Fitting a minibinder to a START-like domain

How does a small helical protein grip a surface where acidic side chains lie beside leucines and tryptophans? Covering nonpolar groups is usually favorable, but taking water away from a carboxylate is costly unless something replaces it. That is the problem posed by this site on a START-like domain-containing protein from Bacteroidota.

Target sequence: MNKTKLELEYIINTSPIILFNCLTTASGLSEWFCDDVNLKDDKFTFFWDGSEETAVLKSIRKGESVKFKWEEDEDENTFFEMTIRIDDLTKEVALIVTDFFEGEDEEEELRLLWDNNIHKLKQAIGG

Starting minibinder: SERLKFVGRFAKFIFRVAVAYERASGDREEKRAMRTIKILLKAVKRAEKRGDLRAEIDEVKRLLGSPDPRIRRFAPIILRILQ

Predicted complex (target, then binder):
Amino acid sequence: MNKTKLELEYIINTSPIILFNCLTTASGLSEWFCDDVNLKDDKFTFFWDGSEETAVLKSIRKGESVKFKWEEDEDENTFFEMTIRIDDLTKEVALIVTDFFEGEDEEEELRLLWDNNIHKLKQAIGG
Amino acid sequence: SERLKFVGRFAKFIFRVAVAYERASGDREEKRAMRTIKILLKAVKRAEKRGDLRAEIDEVKRLLGSPDPRIRRFAPIILRILQ
């Protein structure tokens, strides 16, 4: 029950519109986050090498952010969320990832997970 | 049970870590190591449904001695959760 927030920032060289699409659609997510997505109502079922896991869409702010909750996550205060920020001065597009980990051994693995996921996202978008 | 549910969630988490690592890697030996971890975690998920993790704990203990550093990284993490 005592989970710790992890917040990561990545610079993404793409338009916010393209990025938002990659974060919020079945086809977009399947380019980088997972192998395939089945969407039914507010539930996203993600597939990895024949394994599956379902998240509930908790909120979406058009053009800005999406928040998911793993269906099996019984902690009321945890989620994973992706937020697009645009720097007012430089106009750089940043992707802010918020997720949670439990225990000292999980932080590095969660960081590894997102680093590799975002690497694939950059490849899918940037070419 | 609640313990088995936790084990199942953890197995799914580490499976995703292994998949992400494998998908990002250009190294054949890294991909092979991640496939070994994925196979173990699929076995853990099946064992969670059966309610008996003993064989999987024994297998993870043997993996603690693997010559592959990537397997040695994940095996202790997996073992801690299974016990």
């Amino acid at each position: 029950m005592n989970k710790t927030k992890l917040e990561l920032e990545y610079i993404i060289n793409t338009s916010p519109i393209i990025l938002f699409n990659c974060l919020t659609t079945a086809s977009g997510l399947s380019e980088w986050f997972c192998d395939d997505v089945n969407l039914k109502d507010d539930k996203f079922t993600f597939f990895w090498d024949g394994s599956e896991e379902t998240a509930v869409l908790k909120s979406i702010r058009k053009g800005e952010s999406v928040k998911f909750k793993w269906e099996e996550d019984e902690d009321e205060n945890t989620f994973f969320e992706m937020t697009i920020r645009i720097d007012d001065l430089t106009k750089e597009v940043a992707l802010i990832v918020t997720d949670f980990f439990e225990g000292e051994d999980e932080e590095e693995e969660l960081r590894l997970l997102w680093d590799n996921n975002i690497h694939k996202l950059k490849q899918a978008i940037g070419g | 049970s609640e313990r088995l549910k936790f084990v199942g969630r953890f197995a799914k988490f580490i499976f995703r870590v292994a998949v992400a690592y494998e998908r990002a890697s250009g190294d054949r030996e890294e991909k092979r190591a991640m496939r070994t971890i994925k196979i173990l975690l699929k076995a853990v998920k099946r064992a969670e449904k059966r309610g008996d993790l003993r064989a999987e704990i024994d297998e993870v203990k043997r993996l603690l001695g693997s010559p592959d550093p990537r397997i040695r990284r994940f095996a202790p993490i997996i073992l801690r959760i299974l016990q």

All structures and binding outcomes here come from computation, with nothing measured at the bench. Each step makes one or more substitutions in the incumbent, the best binder so far, and is judged against it.

1. What does p.Tyr21Ile do in the binder's first helix? Prediction: the modelled interface improves. Tyrosine and isoleucine both rest against the target's Leu112, so the contacts alone do not explain the gain. A compact aliphatic side chain may simply fit beside that leucine more comfortably than a phenol ring. Ile21 is carried forward.

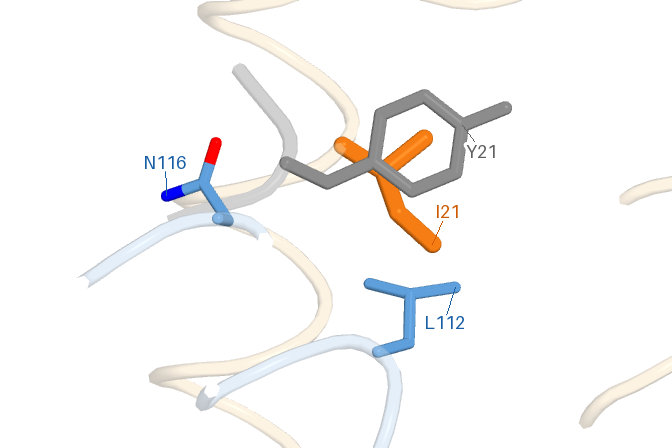
The binder's p.Tyr21Ile, with the old side chain in gray, the new one in orange, and target residues Leu112 and Asn116 in blue. Only one of the repeated predictions is pictured each time, with dashes for its possible hydrogen bonds; the text goes by what most predictions agree on, which may be fewer bonds.

2. What happens when p.Lys12Arg exchanges one positive side chain for another in helix 1? Prediction: computed binding goes down. Like lysine, arginine lies against target Glu53 and forms a salt bridge with target Glu72. Elsewhere, binder Phe6 loses contact with target Glu102, but nothing at position 12 clearly accounts for the decline. Lys12 stays.

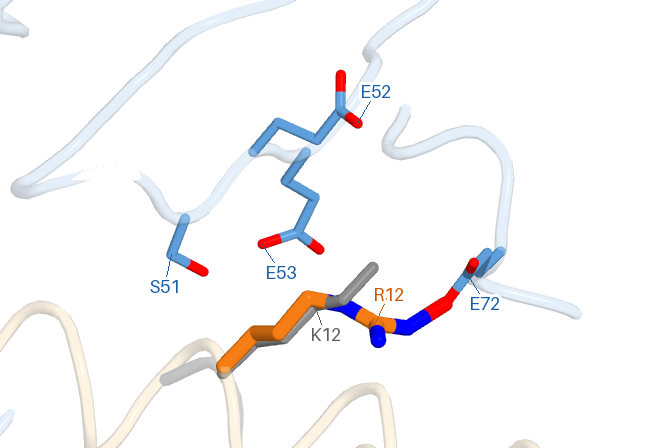
The p.Lys12Arg substitution beside target Ser51, Glu52, Glu53 and Glu72.

3. How does helix 1 respond to the extra carbon of p.Val17Ile? Prediction: the modelled interface deteriorates sharply. Isoleucine keeps valine's contact with target Glu109 and also reaches target Leu113, while Phe74 in binder helix 4 parts from Glu109. The added bulk may disturb how neighboring side chains settle on the target helix. The incumbent keeps Val17.

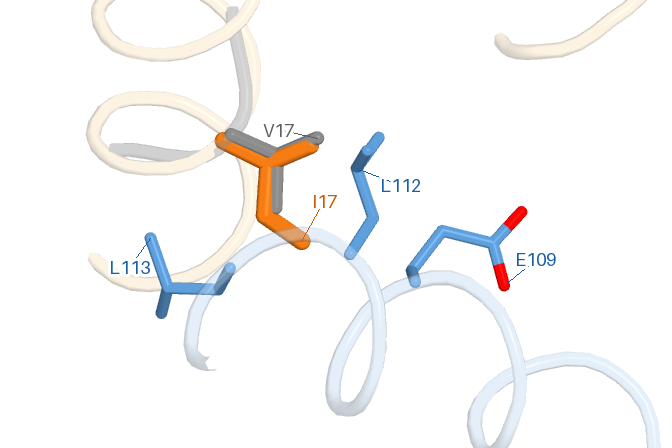
A view of p.Val17Ile with target Glu109, Leu112 and Leu113.

4. What follows from p.Phe10Lys, which replaces a ring with a charge in helix 1? Prediction: the modelled interaction gets stronger. Phenylalanine leans on target Glu106, whereas lysine lies along target Glu102 and Glu106 and forms salt bridges with them. This charge pairing plausibly outweighs the loss of binder Phe6's contact with Glu102 and of binder Arg9's hydrogen bond to the target backbone at Glu72. Lys10 joins the incumbent.

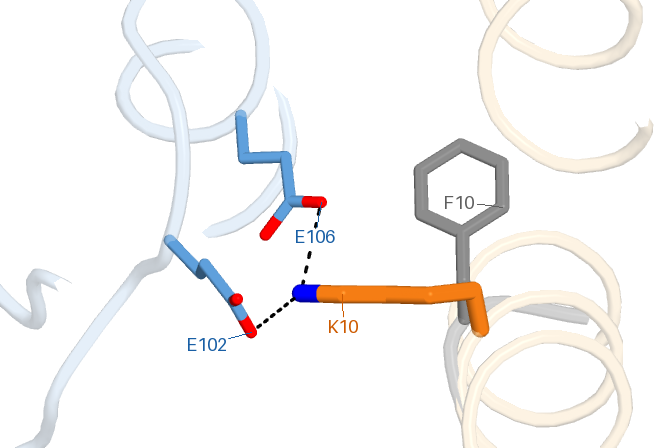
The p.Phe10Lys substitution with target Glu102 and Glu106.

5. How does the helix 1 pair p.Lys10Arg/p.Phe13Tyr fare? Prediction: it underperforms in silico by a wide margin. Arg10 preserves the salt bridges to target Glu102 and Glu106 but no longer nestles against the latter. Tyr13 still meets target Leu110 and Leu113 and adds a hydrogen bond to the Leu110 backbone, yet gives up phenylalanine's contacts with target Glu106 and Glu109. Binder Arg16 also loses its salt bridge to target Glu53. Neither substitution can be blamed alone, and neither is kept.

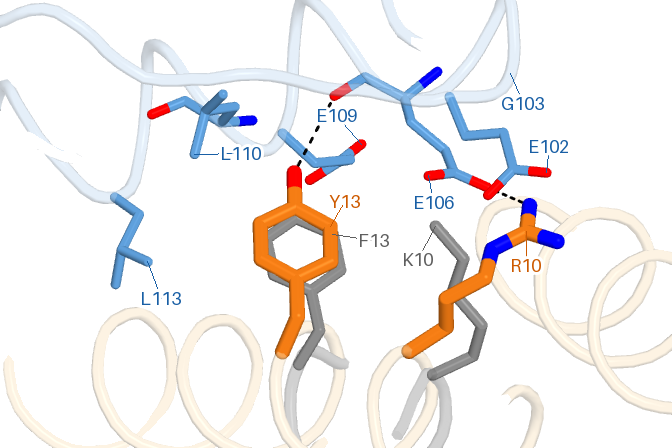
The pair p.Lys10Arg/p.Phe13Tyr among target Glu102, Glu106, Glu109, Leu110 and Leu113.

6. What if p.Lys12Tyr/p.Arg16Met puts neutral side chains at these helix 1 positions? Prediction: computed binding goes down steeply. In the incumbent, Lys12 pairs with target Glu72, while Arg16 pairs with target Glu53 and rests on target Trp48, Trp70 and Leu113. The variant cannot be placed reliably on the target, so its contacts are unknown. Removing the charges is a plausible cause, and the incumbent retains them.

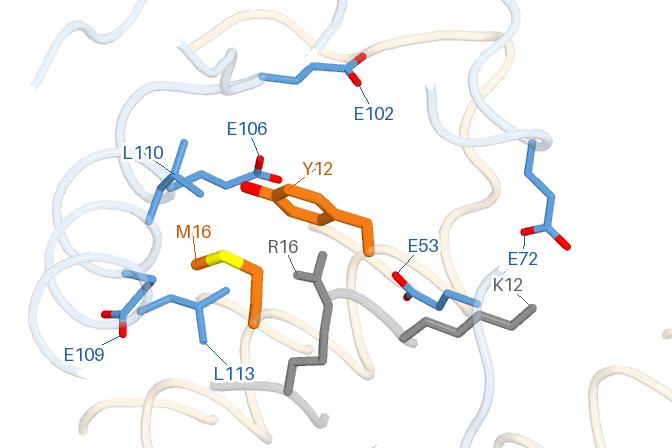
The p.Lys12Tyr/p.Arg16Met variant overlaid on the earlier design's pose, with target residues including Glu53, Glu72 and Leu113.

7. How does p.Val17Ile behave now that the binder carries Lys10? Prediction: it is expected to reduce affinity here too. This time isoleucine, like valine, touches only target Glu109. Binder Phe74 again loses its hold on that glutamate, which supports the idea of an indirect packing cost. Val17 remains.

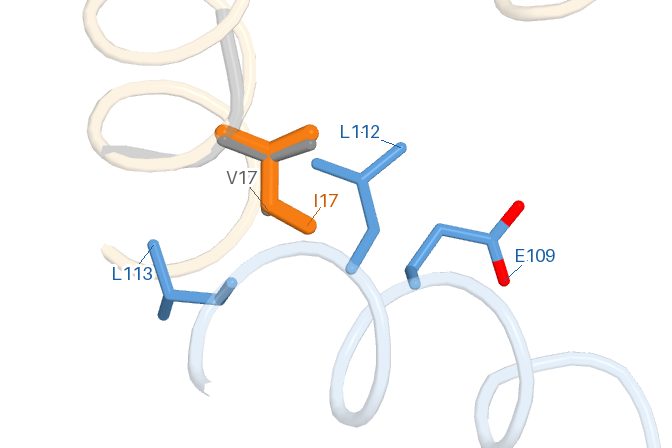
The p.Val17Ile substitution near target Glu109, Leu112 and Leu113.

8. What comes of placing a positive charge in helix 1 with p.Phe13Arg? Prediction: the modelled interaction gets weaker. Phenylalanine spans target Glu106, Glu109, Leu110 and Leu113. Arginine forms salt bridges with those glutamates but leaves the leucines and approaches the target's positively charged Lys3. Binder Lys10 also separates from target Glu102. Although neighboring binder residues gain contacts, this spot seems to favor a nonpolar ring, and Phe13 stays.

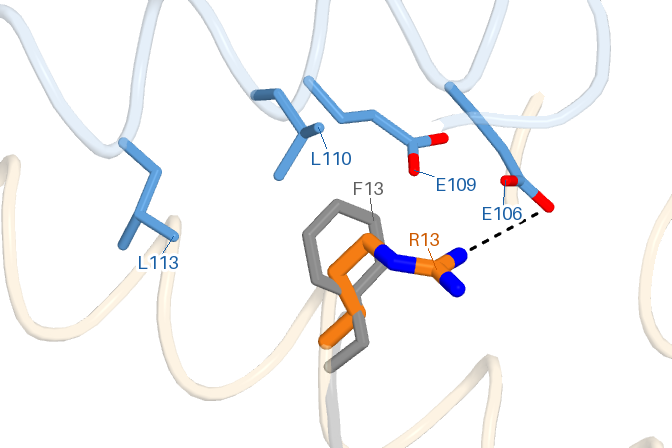
A view of p.Phe13Arg with target Glu106, Glu109, Leu110 and Leu113.

9. What is the effect of p.Lys10Tyr in helix 1? Prediction: the variant underperforms in silico. Tyrosine touches target Glu106, much as the original phenylalanine does, but lacks lysine's salt bridges to target Glu102 and Glu106. That again points to positive charge as the useful feature here. The incumbent keeps Lys10.

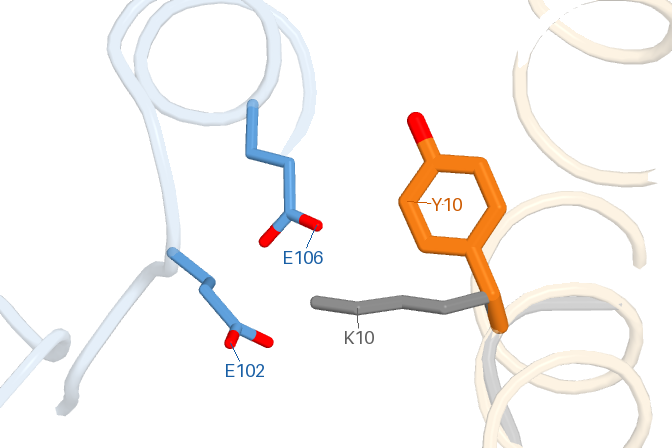
The p.Lys10Tyr substitution beside target Glu102 and Glu106.

10. What does p.Ala43Ile do in helix 2? Prediction: computed binding is essentially unchanged. Neither side chain makes lasting contact with the target. Contacts shift elsewhere, with binder Ala20 meeting target Leu113 as binder Phe13 leaves it, for example, but there is no apparent net benefit. The substitution is not adopted.

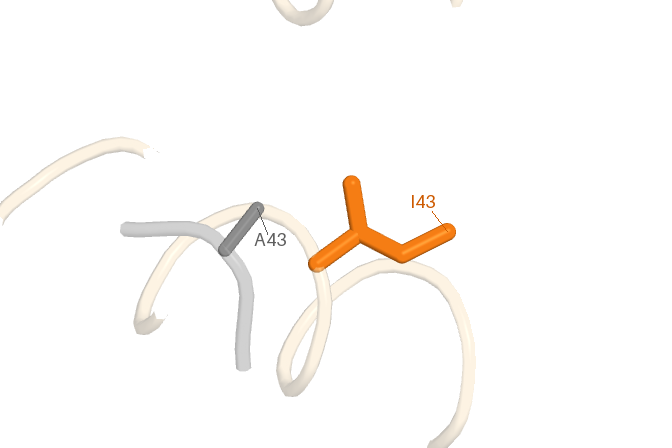
The p.Ala43Ile substitution, with no target residue near enough to draw.

11. How does p.Phe6Arg/p.Val19Ser, which makes helix 1 more polar, affect the complex? Prediction: the modelled interface improves greatly. Phe6 only grazes target Glu102, and Arg6 has no stable partner. Val19 skims target Asp49, whereas Ser19 sits against target Trp48. Binder Ile14, Phe15 and Ile21 gain contacts with target Glu109, Trp48 and Asn116, respectively, while binder Lys10 and Phe13 shed some packing. Serine may let the helix settle differently, and arginine may add general attraction to an acidic surface, but their effects cannot be separated. Both enter the incumbent.

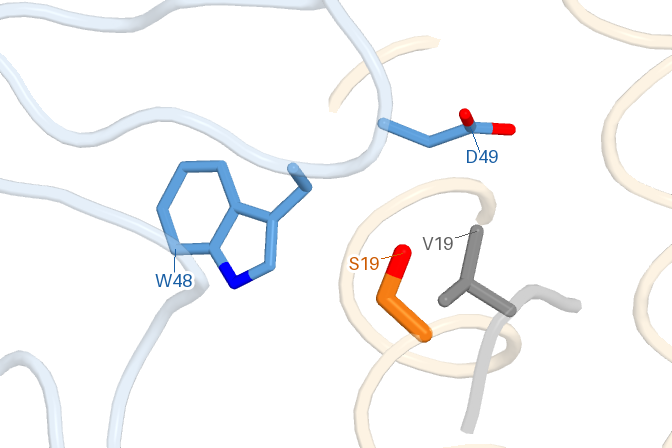
A view of p.Val19Ser with target Trp48 and Asp49.

12. What results from p.Ile14Asn/p.Val17Leu in the same helix? Prediction: the modelled interaction holds about level. Asn14 drops isoleucine's contact with target Glu109, while Leu17 extends beyond that glutamate to target Leu112 and Leu113. The effects could cancel, or both could be small, so size alone may not decide what fits at position 17. The incumbent stands.

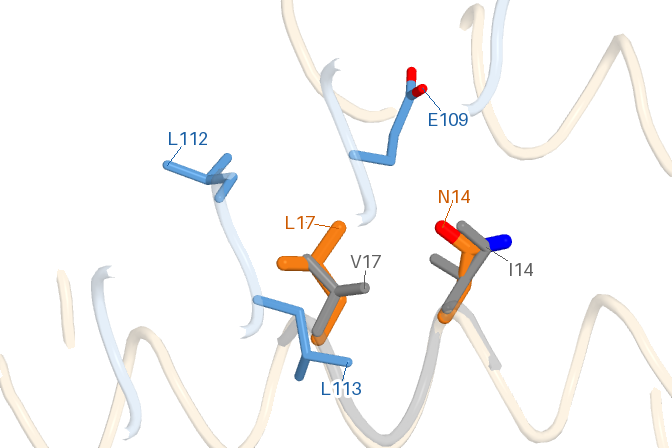
The pair p.Ile14Asn/p.Val17Leu with target Glu109, Leu112 and Leu113.

13. What happens with p.Arg16Tyr/p.Arg73Gln, in helices 1 and 4? Prediction: the pair is expected to reduce affinity substantially. Tyr16 keeps target Trp48, loses target Trp70 and replaces the salt bridge to target Glu53 with a hydrogen bond. Gln73 gives up arginine's salt bridge to target Glu108 and its contact with target Leu112. Poorer charge pairing is a likely contributor, though each position's share is unknown. Both arginines stay.

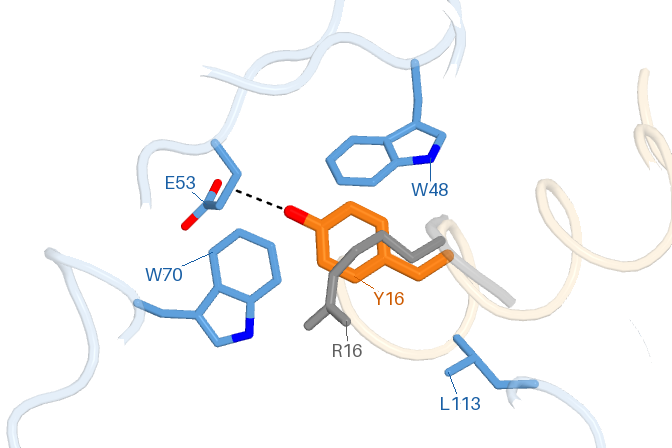
The p.Arg16Tyr substitution among target Trp48, Glu53, Trp70 and Leu113.

14. How does p.Ala24Leu/p.Arg73Tyr, also in helices 1 and 4, compare? Prediction: it roughly matches the incumbent in silico. Leu24 retains alanine's contacts with target Asn116 and His119, without the backbone hydrogen bond to target Gln123. Tyr73 stays against target Leu112 and trades the salt bridge for hydrogen bonds to target Glu108 and Glu109, which may compensate for the missing charge. Neither substitution is carried forward.

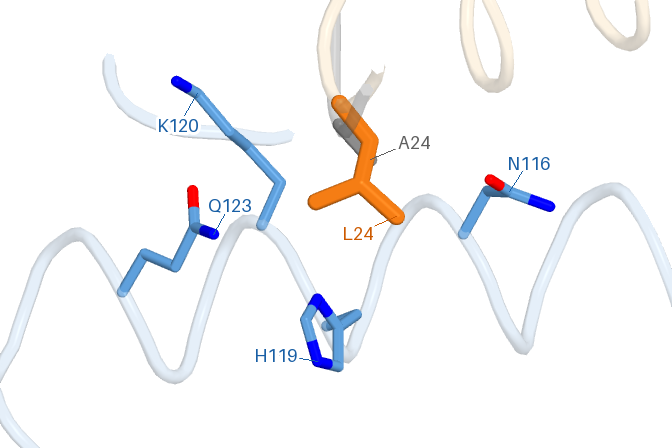
A view of p.Ala24Leu with target Asn116, His119, Lys120 and Gln123.

15. What does an aromatic ring do in helix 2, through p.Lys45Phe? Prediction: the modelled interface is about as good as before. Lysine's hydrogen bond to target Ser51 gives way to a glancing touch, suggesting that this bond contributes little. The incumbent keeps Lys45.

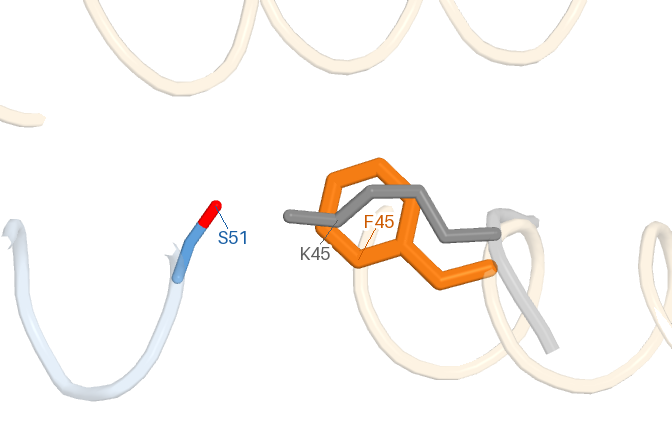
The p.Lys45Phe substitution beside target Ser51.

16. How does p.Arg16His fare as a lone substitution in helix 1? Prediction: computed binding goes down. Histidine touches target Trp48 but loses arginine's contact with target Trp70 and its salt bridge to target Glu53. Shorter and mostly neutral, it probably lacks the reach and charge that suit this mix of aromatic rings and a carboxylate. Arg16 is retained.

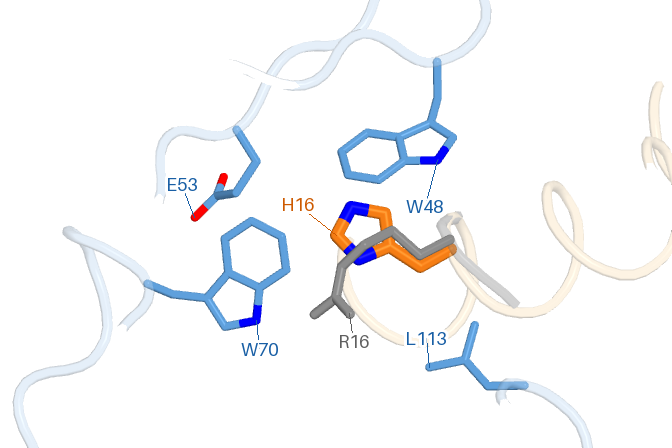
A view of p.Arg16His with target Trp48, Glu53, Trp70 and Leu113.

17. What follows when p.Val17Trp brings an indole ring into helix 1? Prediction: the modelled interaction gets much weaker. Tryptophan adds target Leu112 and Leu113 to valine's contact with Glu109. Meanwhile, binder Phe13, Ile14 and Ala24 lose contact with target Glu106, Glu109 and Asn116, respectively. The large ring may win its local contacts by unseating other parts of the helix. Val17 stays.

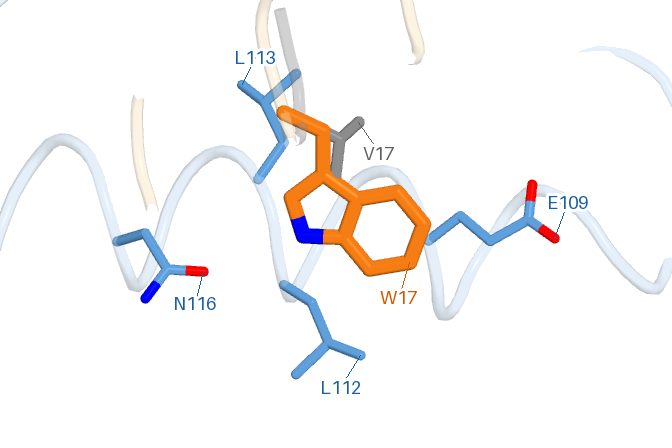
The p.Val17Trp substitution near target Glu109, Leu112, Leu113 and Asn116.

18. What is the effect of p.Ala24Glu, farther along helix 1? Prediction: the modelled interface deteriorates markedly. Glutamate still touches target Asn116 and His119 and forms a hydrogen bond with the histidine. However, the backbone hydrogen bond to target Gln123 disappears, as does binder Arg23's bond to the target backbone at Ser30. Since leucine also loses the Gln123 bond in a variant that holds level, the likelier problem is a carboxylate pressed against an acidic target. Ala24 remains.

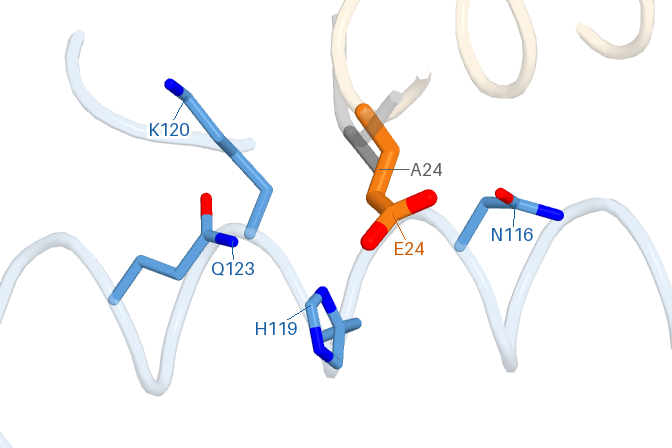
The p.Ala24Glu substitution with target Asn116, His119, Lys120 and Gln123.

The best design in the series is the incumbent from step 11, p.Phe6Arg/p.Phe10Lys/p.Val19Ser/p.Tyr21Ile. It far outperforms the starting binder in silico, and its interface is predicted with confidence.

Final sequence: SERLKRVGRKAKFIFRVASAIERASGDREEKRAMRTIKILLKAVKRAEKRGDLRAEIDEVKRLLGSPDPRIRRFAPIILRILQ

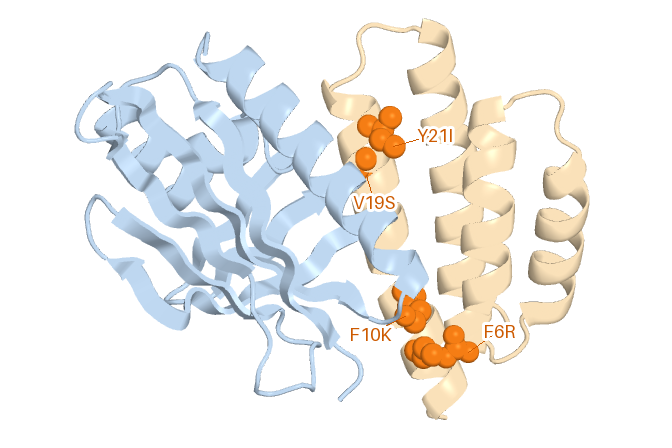
The whole final complex, with the target in pale blue, the binder in pale orange and the side chains that differ from the start as orange spheres.

So what does this target want from a binder? The predictions favor a first helix that offers positive charges to the acidic residues and nonpolar side chains to the leucines. Binder Arg9 and Lys10 pair with target Glu102, with Lys10 also reaching Glu106, and binder Lys12 pairs with target Glu72. Binder Arg16 appears especially well suited, joining target Glu53 while lying against Trp48 and Trp70. Binder Arg23 engages target Asp35 and the nearby backbone. From the binder's other helices, Lys38 and Lys42 meet target Asp49, Arg73 meets target Glu108, and Arg80 meets target Asp105, although none of these supporting residues is tested alone.

Between the charges, the predictions favor phenylalanine at binder position 13, valine at 17, isoleucine at 21 and an uncharged residue at 24, along with Arg6 and Ser19 as a pair. They disfavor aromatic rings at 10, arginine at 12 or 13, the tested replacements for Arg16, isoleucine or tryptophan at 17, and glutamate at 24. An extra contact is not by itself expected to enhance affinity, so each side chain is best judged together with what its neighbors gain or lose.